# Shaping a minibinder against a DUF6626 family protein

The target, a DUF6626 family protein from Rhodobacterales, or possibly one domain of it: MLLMESIYKKLKAESLVENAEAFSQKWCNRSRSWYAVQKCSNSDLSVQAAVACLRRSQARLIISHLQRKRLGSAIDAEIETLRDVISCLEAHLRDKHCILSVVPVEVRKPKML

The starting binder, 78 residues long: MKLKISKEELIEMAMELIRALENEGNPEGAEAIKKTFSEALKSGYSSEDILEKAVSIFMQFIDSTDEAIDLIEDFLDQ

The two are predicted to dock like this:
């Protein structure tokens, strides 16, 4: 299964995206037909689409944390799903496109706990 | 199933982002959100789109998504 298909299904299951056209436009910053064309040609996320999807997933994750105050544990499934999607996109960019969000590693380590 | 955000909830969440940045000593980020949020409210954008714009600006002033989440949760848990 293409990574983009896995991500789309996860987002749709949490009602974070309505349909493939919205996934193409709002999450991947591509044309309305992009997902269908990519699936038909068995082509997965490009760098540009993966970065756009990652940024949107990060923004939605932050929104989910803002909503926890009002929704309590009801939002936890959405949070878990968004963290999984972010992890998959980061791995995809690193492993398939040789794109590292490499900044000094020491900056991240002190914030782990 | 999609969570809807009322105009009142939208304003409250945007203010939480603004105040979180002010509390961290980042008035430039707080002002940037205020300006963009005010402009977006005058447009025909949905509440969700407006909030996403505000969060996108918030992320520009924070080093990482995990730091942004920590800042928000520390602020909201007070």
């Amino acid at each position: 299964m293409l990574l983009m298909e896995s991500i789309y299904k996860k987002l749709k299951a949490e009602s974070l995206v309505e349909n493939a056209e919205a996934f193409s436009q709002k999450w991947c910053n591509r044309s309305r037909s992009w997902y269908a064309v990519q699936k038909c040609s068995n082509s997965d996320l490009s760098v540009q689409a993966a970065v756009a999807c990652l940024r949107r997933s990060q923004a939605r994750l932050i929104i989910s944390h803002l909503q926890r105050k009002r929704l309590g544990s009801a939002i936890d499934a959405e949070i878990e799903t968004l963290r999984d999607v972010i992890s998959c996109l980061e791995a995809h960019l690193r492993d398939k496109h040789c794109i590292l969000s490499v900044v000094p590693v020491e900056v991240r380590k002190p914030k782990m706990l | 199933m999609k969570l809807k955000i009322s105009k009142e909830e939208l304003i409250e969440m945007a203010m939480e982002l603004i105040r979180a940045l002010e509390n961290e000593g980042n008035p430039e980020g707080a002002e940037a959100i205020k300006k963009t949020f005010s402009e977006a409210l005058k447009s025909g954008y949905s509440s969700e789109d407006i909030l996403e714009k505000a969060v996108s600006i918030f992320m520009q002033f924070i080093d990482s998504t995990d730091e942004a989440i920590d800042l928000i949760e520390d602020f909201l848990d007070q």

The site is a mostly helical stretch of the target, where nonpolar Ala59, Ile62, Ile63 and Leu66 lie among basic residues such as Arg55, Arg56, Lys69 and Arg70. The binder meets it with helices 1, 3 and 4 and its N-terminal loop.

All structures and effects on binding here are computed predictions, plausible but unmeasured. Each trial is made on, and compared with, the parent sequence, meaning the best design so far. Residues belong to the binder unless marked as the target's.

## Helices 1 and 4 and their neighbours

What do Met13Leu and Thr65Asn do, when Met13 in helix 1 rests on target Leu66 and Gln67, and Thr65 in helix 4 hydrogen-bonds to target Gln58?

Predicted affinity falls sharply. Leu13 keeps only target Leu66, Asn65 bonds to the backbone of target Gln58, and the binder shifts position. Poorer packing at 13 or a more polar residue at 65 could be responsible.

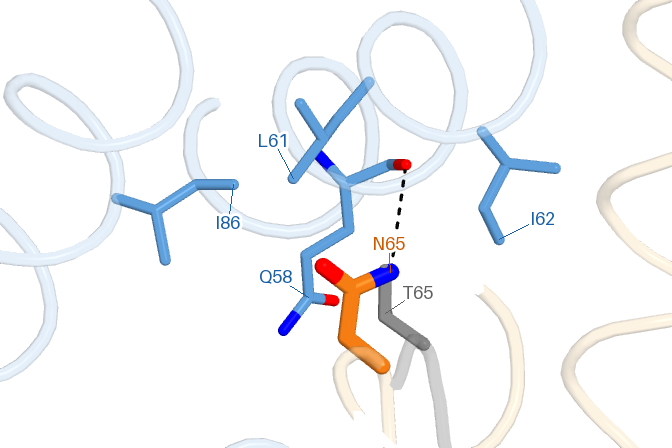
Thr65Asn near target Gln58 and Ile62, with the old side chain gray, the new one orange and the target's residues blue. The close-ups each come from a single predicted structure, whose polar contacts are dashed; the text goes by what most predictions agree on, which may be fewer bonds.

How do Ile72Val and Glu73Leu fare in helix 4, where Ile72 touches target Leu66 and Glu73 hydrogen-bonds to target His65?

They lower predicted affinity. Val72 still reaches target Leu66, but Leu73 only grazes target His65. The cost may lie in the lost hydrogen bond, the smaller side chain at 72, or both.

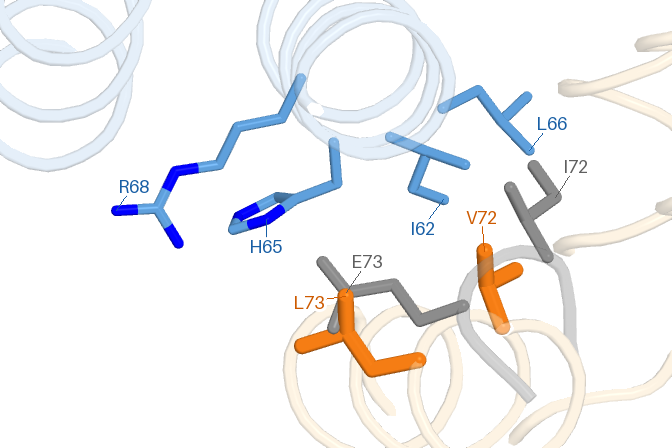
Ile72Val and Glu73Leu beside target His65 and Leu66.

Lys2 in the N-terminal loop touches target Ser15, and Glu16 in helix 1 forms salt bridges with target Lys69 and Arg70. What follows from Lys2Tyr and Glu16Lys?

Predicted affinity falls. Tyr2 finds no lasting partner, and Lys16 lies against target Leu66, while Glu9 gains a bridge to target Arg70. A positive charge probably suits this basic patch poorly, though the loop replacement may also contribute.

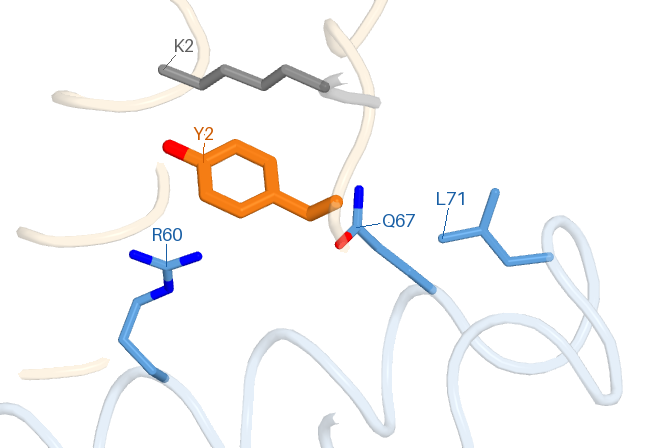
Lys2Tyr with target Arg60, Gln67 and Leu71, the old binder overlaid on the new pose.

What if Glu16Ser removes that bridging charge, while Leu51Met alters a helix 3 contact with target Ile63?

Predicted affinity is about level, and the parent sequence stays. Ser16 just brushes target Leu66, and Met51 keeps the contact with target Ile63. The Glu16 bridges seem dispensable, perhaps because water competes for exposed charges, unless methionine is offsetting their loss.

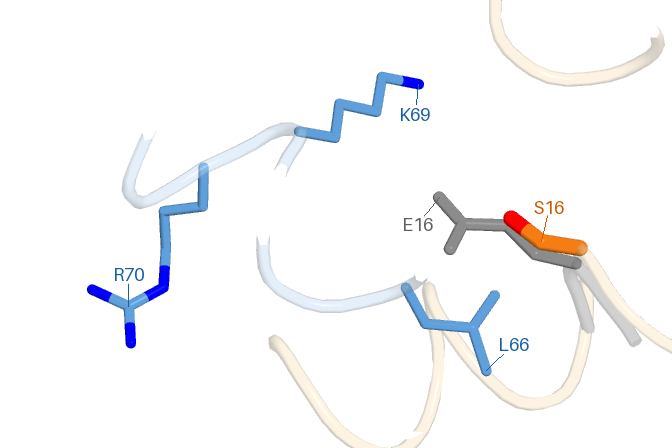
Glu16Ser near target Leu66, Lys69 and Arg70.

And Glu16Thr at the same bridging position, paired with Glu67Gln at a helix 4 position with no stable target contact?

There is little change in predicted affinity, and neither replacement is kept. Thr16 rests on target Leu66, the binder shifts, and Glu9 takes over from Glu12 in pairing with target Arg70. The acidic residues of helix 1 may partly cover for one another.

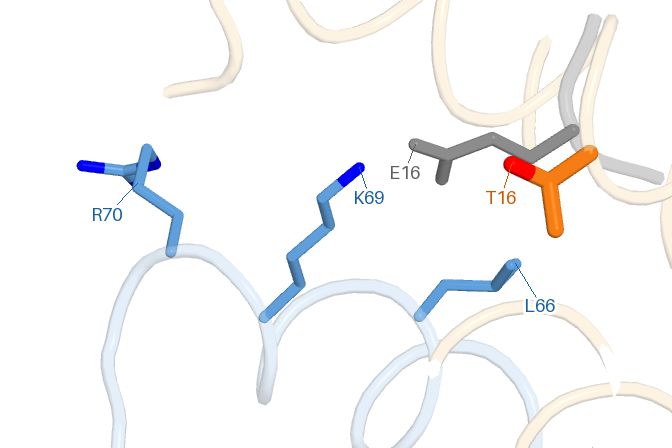
Glu16Thr near target Leu66, Lys69 and Arg70.

What comes of Lys2Arg and Glu9Lys, given that Lys2 meets target Ser15 and Glu9 in helix 1 scarcely reaches target Arg70?

Predicted affinity drops. Arg2 holds no steady contact, Lys9 lies against target Arg70, and Glu16 loses its bridge to target Lys69. Like charges may repel at position 9, and the lost loop contact could also count.

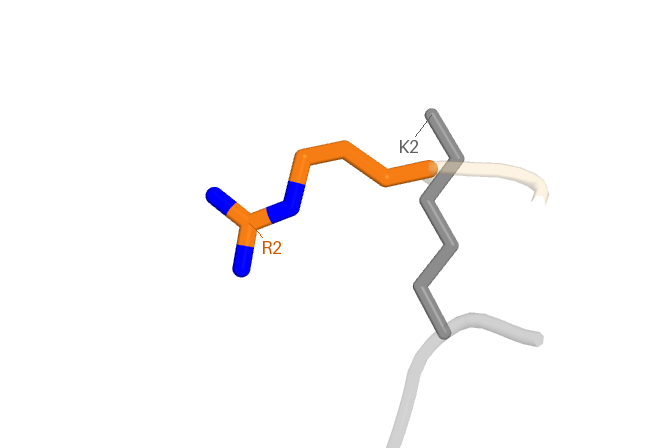
Lys2Arg, the old binder overlaid on the new pose, with no target residue near enough to draw.

Glu16Asp shortens the acid that bridges to target Lys69 and Arg70, and Leu76Met replaces a helix 4 residue that skims target His65 and Lys69. How does the pair do?

It reduces predicted affinity. Met76 settles against target Leu66 and Lys69, while Asp16 makes neither bridge. Serine and threonine also give up those bridges without an evident penalty, so the contacts do not readily explain this fall.

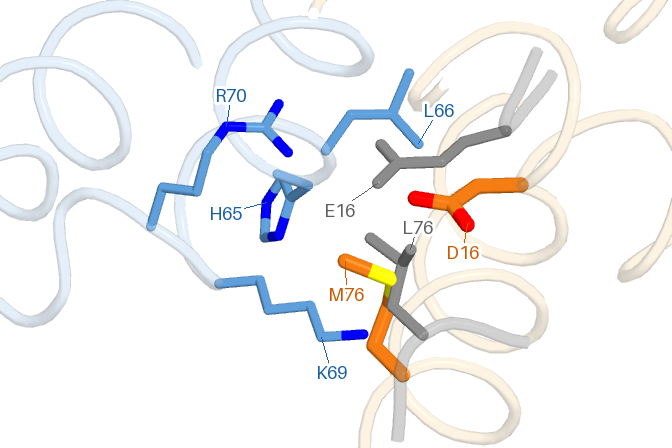
Leu76Met and Glu16Asp with target His65, Leu66, Lys69 and Arg70.

## The nonpolar strip and its borders

Met59 in helix 3 covers target Gln58, Ala59 and Ile62, and Ile72 meets target Leu66. What happens with Met59Val and Ile72Val?

Predicted affinity falls. Val59 hardly reaches target Ile62, whereas Val72 touches target His65 and Leu66. Lost reach at 59 is a likely cause, but Ile72Val now appears in two unfavorable pairs and may share the blame.

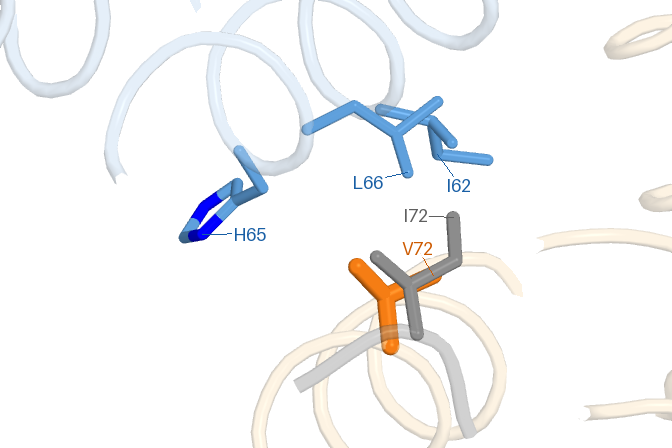
Ile72Val beside target Ile62, His65 and Leu66.

What about Leu17Phe and Glu52Arg, where Leu17 in helix 1 touches target Leu66, and Glu52 in helix 3 pairs with target Arg56 and leans on target Ile63?

Predicted affinity falls steeply, and the binder can no longer be placed reliably, so its new contacts are unknown. Arg52 would plausibly repel the target's nearby arginines, and the bulkier Phe17 may add strain.

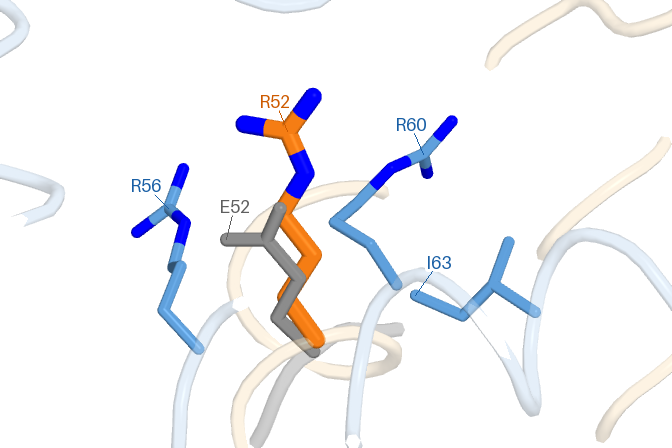
Glu52Arg overlaid on the earlier design's pose, with target Arg56, Arg60 and Ile63.

How does the binder respond to Glu16Leu, at the bridges to target Lys69 and Arg70, together with Ala68Met, where helix 4 meets target Ile62?

Its predicted affinity declines. Leu16 rests on target Leu66 and Met68 on target Ile62, but Glu12 leaves target Arg70 and Thr65 loses its packing against target Gln58. Methionine may be too large for the space that alanine occupies.

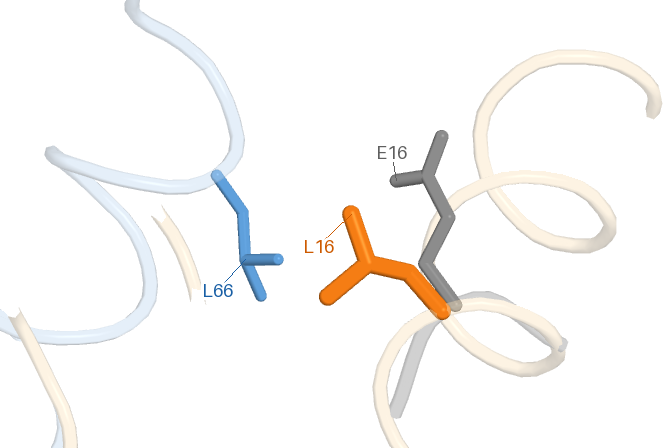
Glu16Leu beside target Leu66, the old binder overlaid on the new pose.

In helix 1, Glu9 lightly touches target Arg70, while Glu12 lies against it and forms a salt bridge. What do Glu9Phe and Glu12Asp bring?

They bring a large fall in predicted affinity. Phe9 contacts target Gln67 and Arg70, but the shorter Asp12 makes no bridge and Glu16 loses its own. Helix 1 may need to keep some acid paired with this basic patch.

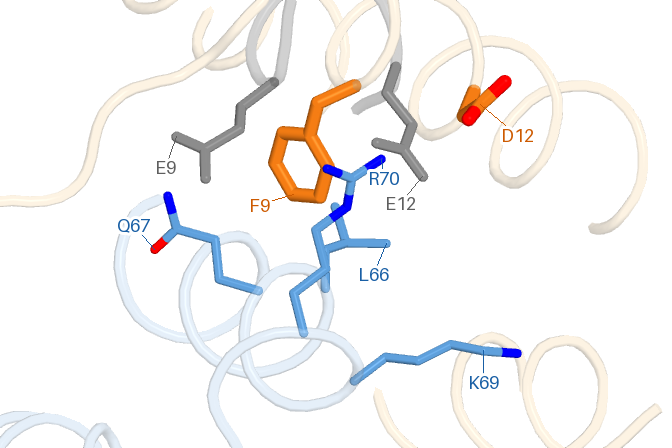
Glu9Phe and Glu12Asp near target Gln67, Lys69 and Arg70.

## Helix 3 and the surrounding contacts

Met1 at the N-terminus only grazes target Ser15, and Gln60 in helix 3 has no regular partner. What is the effect of Met1Ser and Gln60Asp?

Predicted affinity rises, and both replacements enter the parent sequence. Asp60 forms a salt bridge with target Arg55, which also gains a backbone hydrogen bond with Ser56 and packing from Met59. Ser1 brushes target Leu16 and Arg60, and Lys2 pairs with target Glu14. The network around target Arg55 is the likelier explanation, although neither replacement is tested alone.

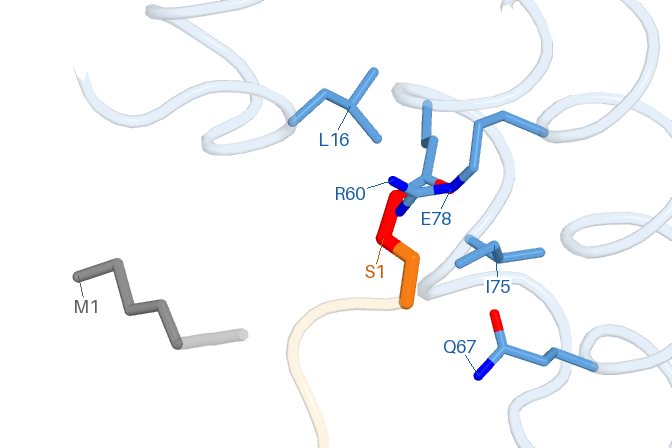
Met1Ser with target Leu16 and Arg60, the old binder overlaid on the new pose.

What happens when Glu52Phe replaces the acid that pairs with target Arg56 and touches target Ile63, and Thr65Val removes the hydroxyl bonded to target Gln58?

Predicted affinity rises sharply, and this becomes the parent sequence. Phe52 spreads over target Arg56, Ala59, Arg60 and Ile63, and Val65 stays against target Gln58 and Ile62. Elsewhere, Leu3 reaches target Ile63 and Asp49 bridges to target Lys26. Arginine's long stem and flat tip can both support an aromatic ring, and valine offers threonine's shape without a polar group to bury, so either replacement could contribute.

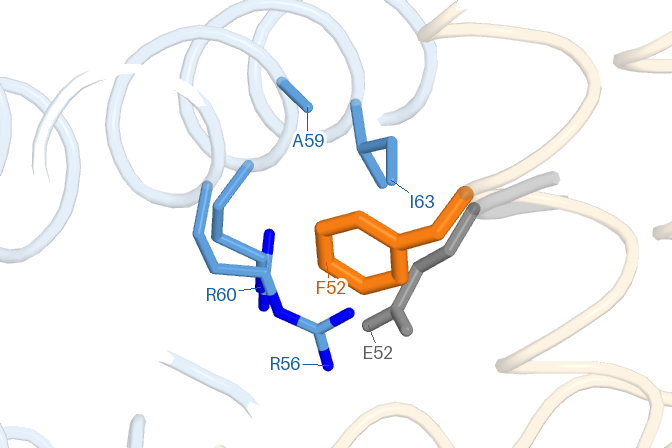
Glu52Phe among target Arg56, Ala59, Arg60 and Ile63.

With Phe52 seated on that patch and Leu17 on target Leu66, how do Leu17Phe and Phe52Tyr compare?

Predicted affinity goes down. Tyr52 keeps the same partners, and Phe17 touches target Ile62 as well as target Leu66, so the contacts show no obvious loss. Crowding at 17 would fit both trials containing Leu17Phe, but the tyrosine hydroxyl might also carry a cost.

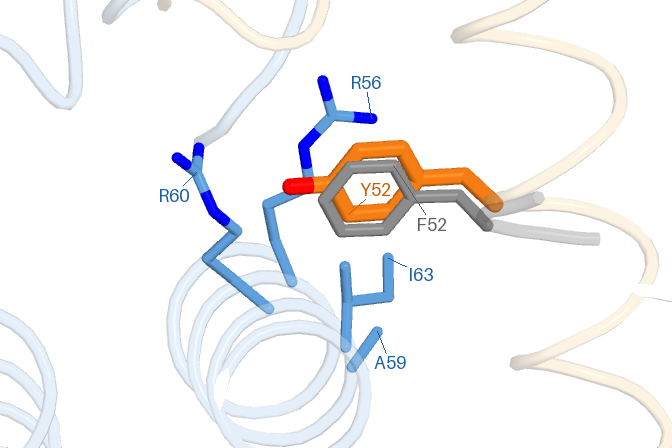
Phe52Tyr among target Arg56, Ala59, Arg60 and Ile63.

Met59 now spans target Arg55, Gln58, Ala59 and Ile62, and Glu73 still hydrogen-bonds to target His65. What results from Met59Ser and Glu73Gln?

The result is a steep drop in predicted affinity. Ser59 retains only a faint touch on target Ile62, Gln73 meets target His65 without the hydrogen bond, and Ser56 loses its bonds to target Arg55. As with valine, a short residue at 59 probably leaves the middle of the interface underfilled.

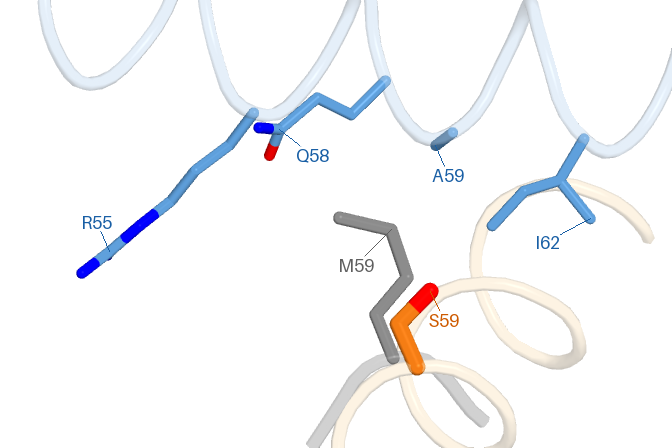
Met59Ser with target Arg55, Gln58, Ala59 and Ile62.

What do Ile5Val and Leu51Ala change, when Ile5 in the loop just reaches target Gln67 and Leu51 rests on target Ile63?

Predicted affinity falls a long way. Val5 keeps its marginal contact, but Ala51 nearly loses target Ile63, and Ser56 gives up a hydrogen bond to target Arg55. Since methionine appears tolerated at 51, the position probably needs nonpolar bulk.

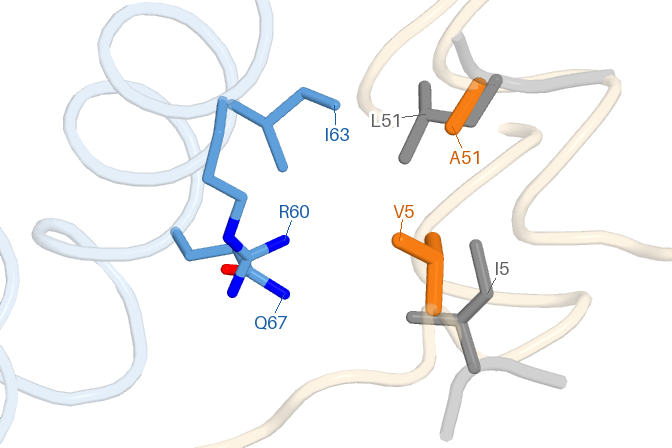
Leu51Ala and Ile5Val near target Arg60, Ile63 and Gln67.

## The rim of the site

In helix 4, Val65 touches target Gln58 and Ile62, and Asp66 pairs with target Arg83. Where do Val65His and Asp66Glu lead?

Predicted affinity holds roughly steady, and the parent sequence is retained. His65 hydrogen-bonds to target Gln58 and reaches target Ile86, while Glu66 loses the bridge and sits near the similarly charged target Glu90. A gain and a loss may cancel, or both may be minor.

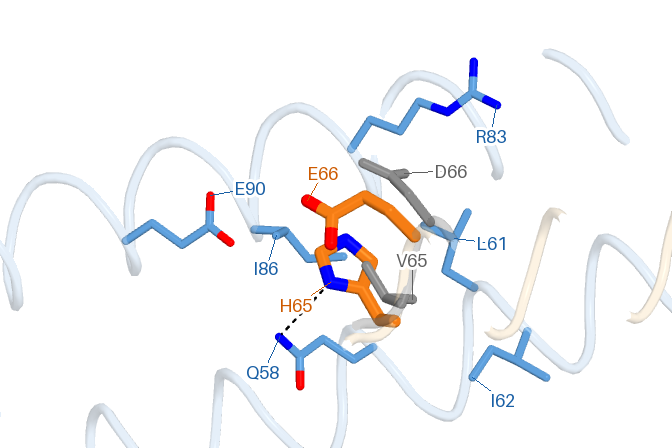
Val65His and Asp66Glu with target Gln58, Arg83, Ile86 and Glu90.

Ala32 in helix 2 makes no consistent target contact, and Asp49 in helix 3 bridges to target Lys26. How do Ala32Trp and Asp49Glu fare?

Predicted affinity plunges, and no dependable bound arrangement emerges. Tryptophan might disrupt the binder's own fold, or the longer acid might fit poorly, but there are no contacts to settle the matter.

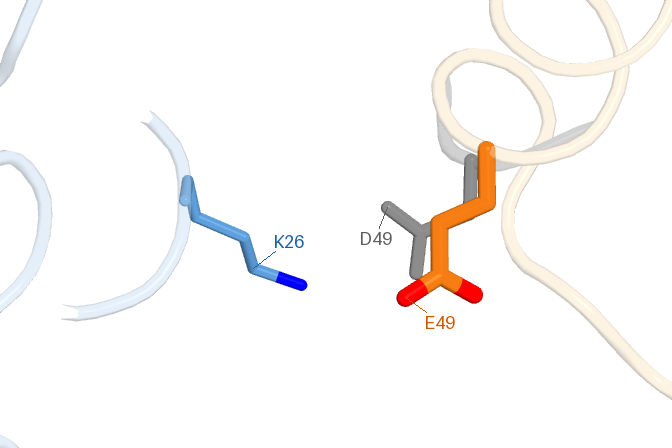
Asp49Glu overlaid on the earlier design's pose, with target Lys26.

## The whole interface

The best design carries Met1Ser, Glu52Phe, Gln60Asp and Thr65Val. Its predicted affinity is far above that of the starting binder, and its interface is modelled with confidence.

Its sequence: SKLKISKEELIEMAMELIRALENEGNPEGAEAIKKTFSEALKSGYSSEDILFKAVSIFMDFIDSVDEAIDLIEDFLDQ

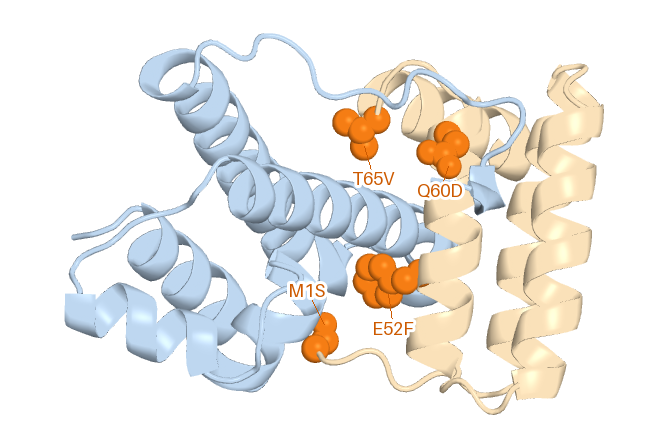
The final complex, with the target pale blue, the binder pale orange and the side chains that differ from the start as orange spheres.

What does this target want from a binder?

The predictions favor a well-filled nonpolar face over target Ala59, Ile62, Ile63 and Leu66. Helix 3 supplies much of it, with leucine or perhaps methionine at 51, phenylalanine at 52, Val55 and the long Met59. Met13, Leu17, Val65, the small Ala68, Ile69 and Ile72 complete the face. Because the replacements come in pairs, each individual preference is an inference.

Around that face, the predictions favor acids opposite the target's basic residues: Asp60 at target Arg55, Glu48 at target Arg56, Asp49 at target Lys26, Asp66 at target Arg83, and helix 1 glutamates at target Lys69 and Arg70, although Glu16 itself seems replaceable by serine or threonine. They also lean toward keeping the hydrogen bond from Glu73 to target His65.

They disfavor designs with shortened side chains at 51, 59 or 72, positive charges at 9, 16 or 52, added bulk at 17, 32 or 68, or a helix 1 stripped of its salt bridges.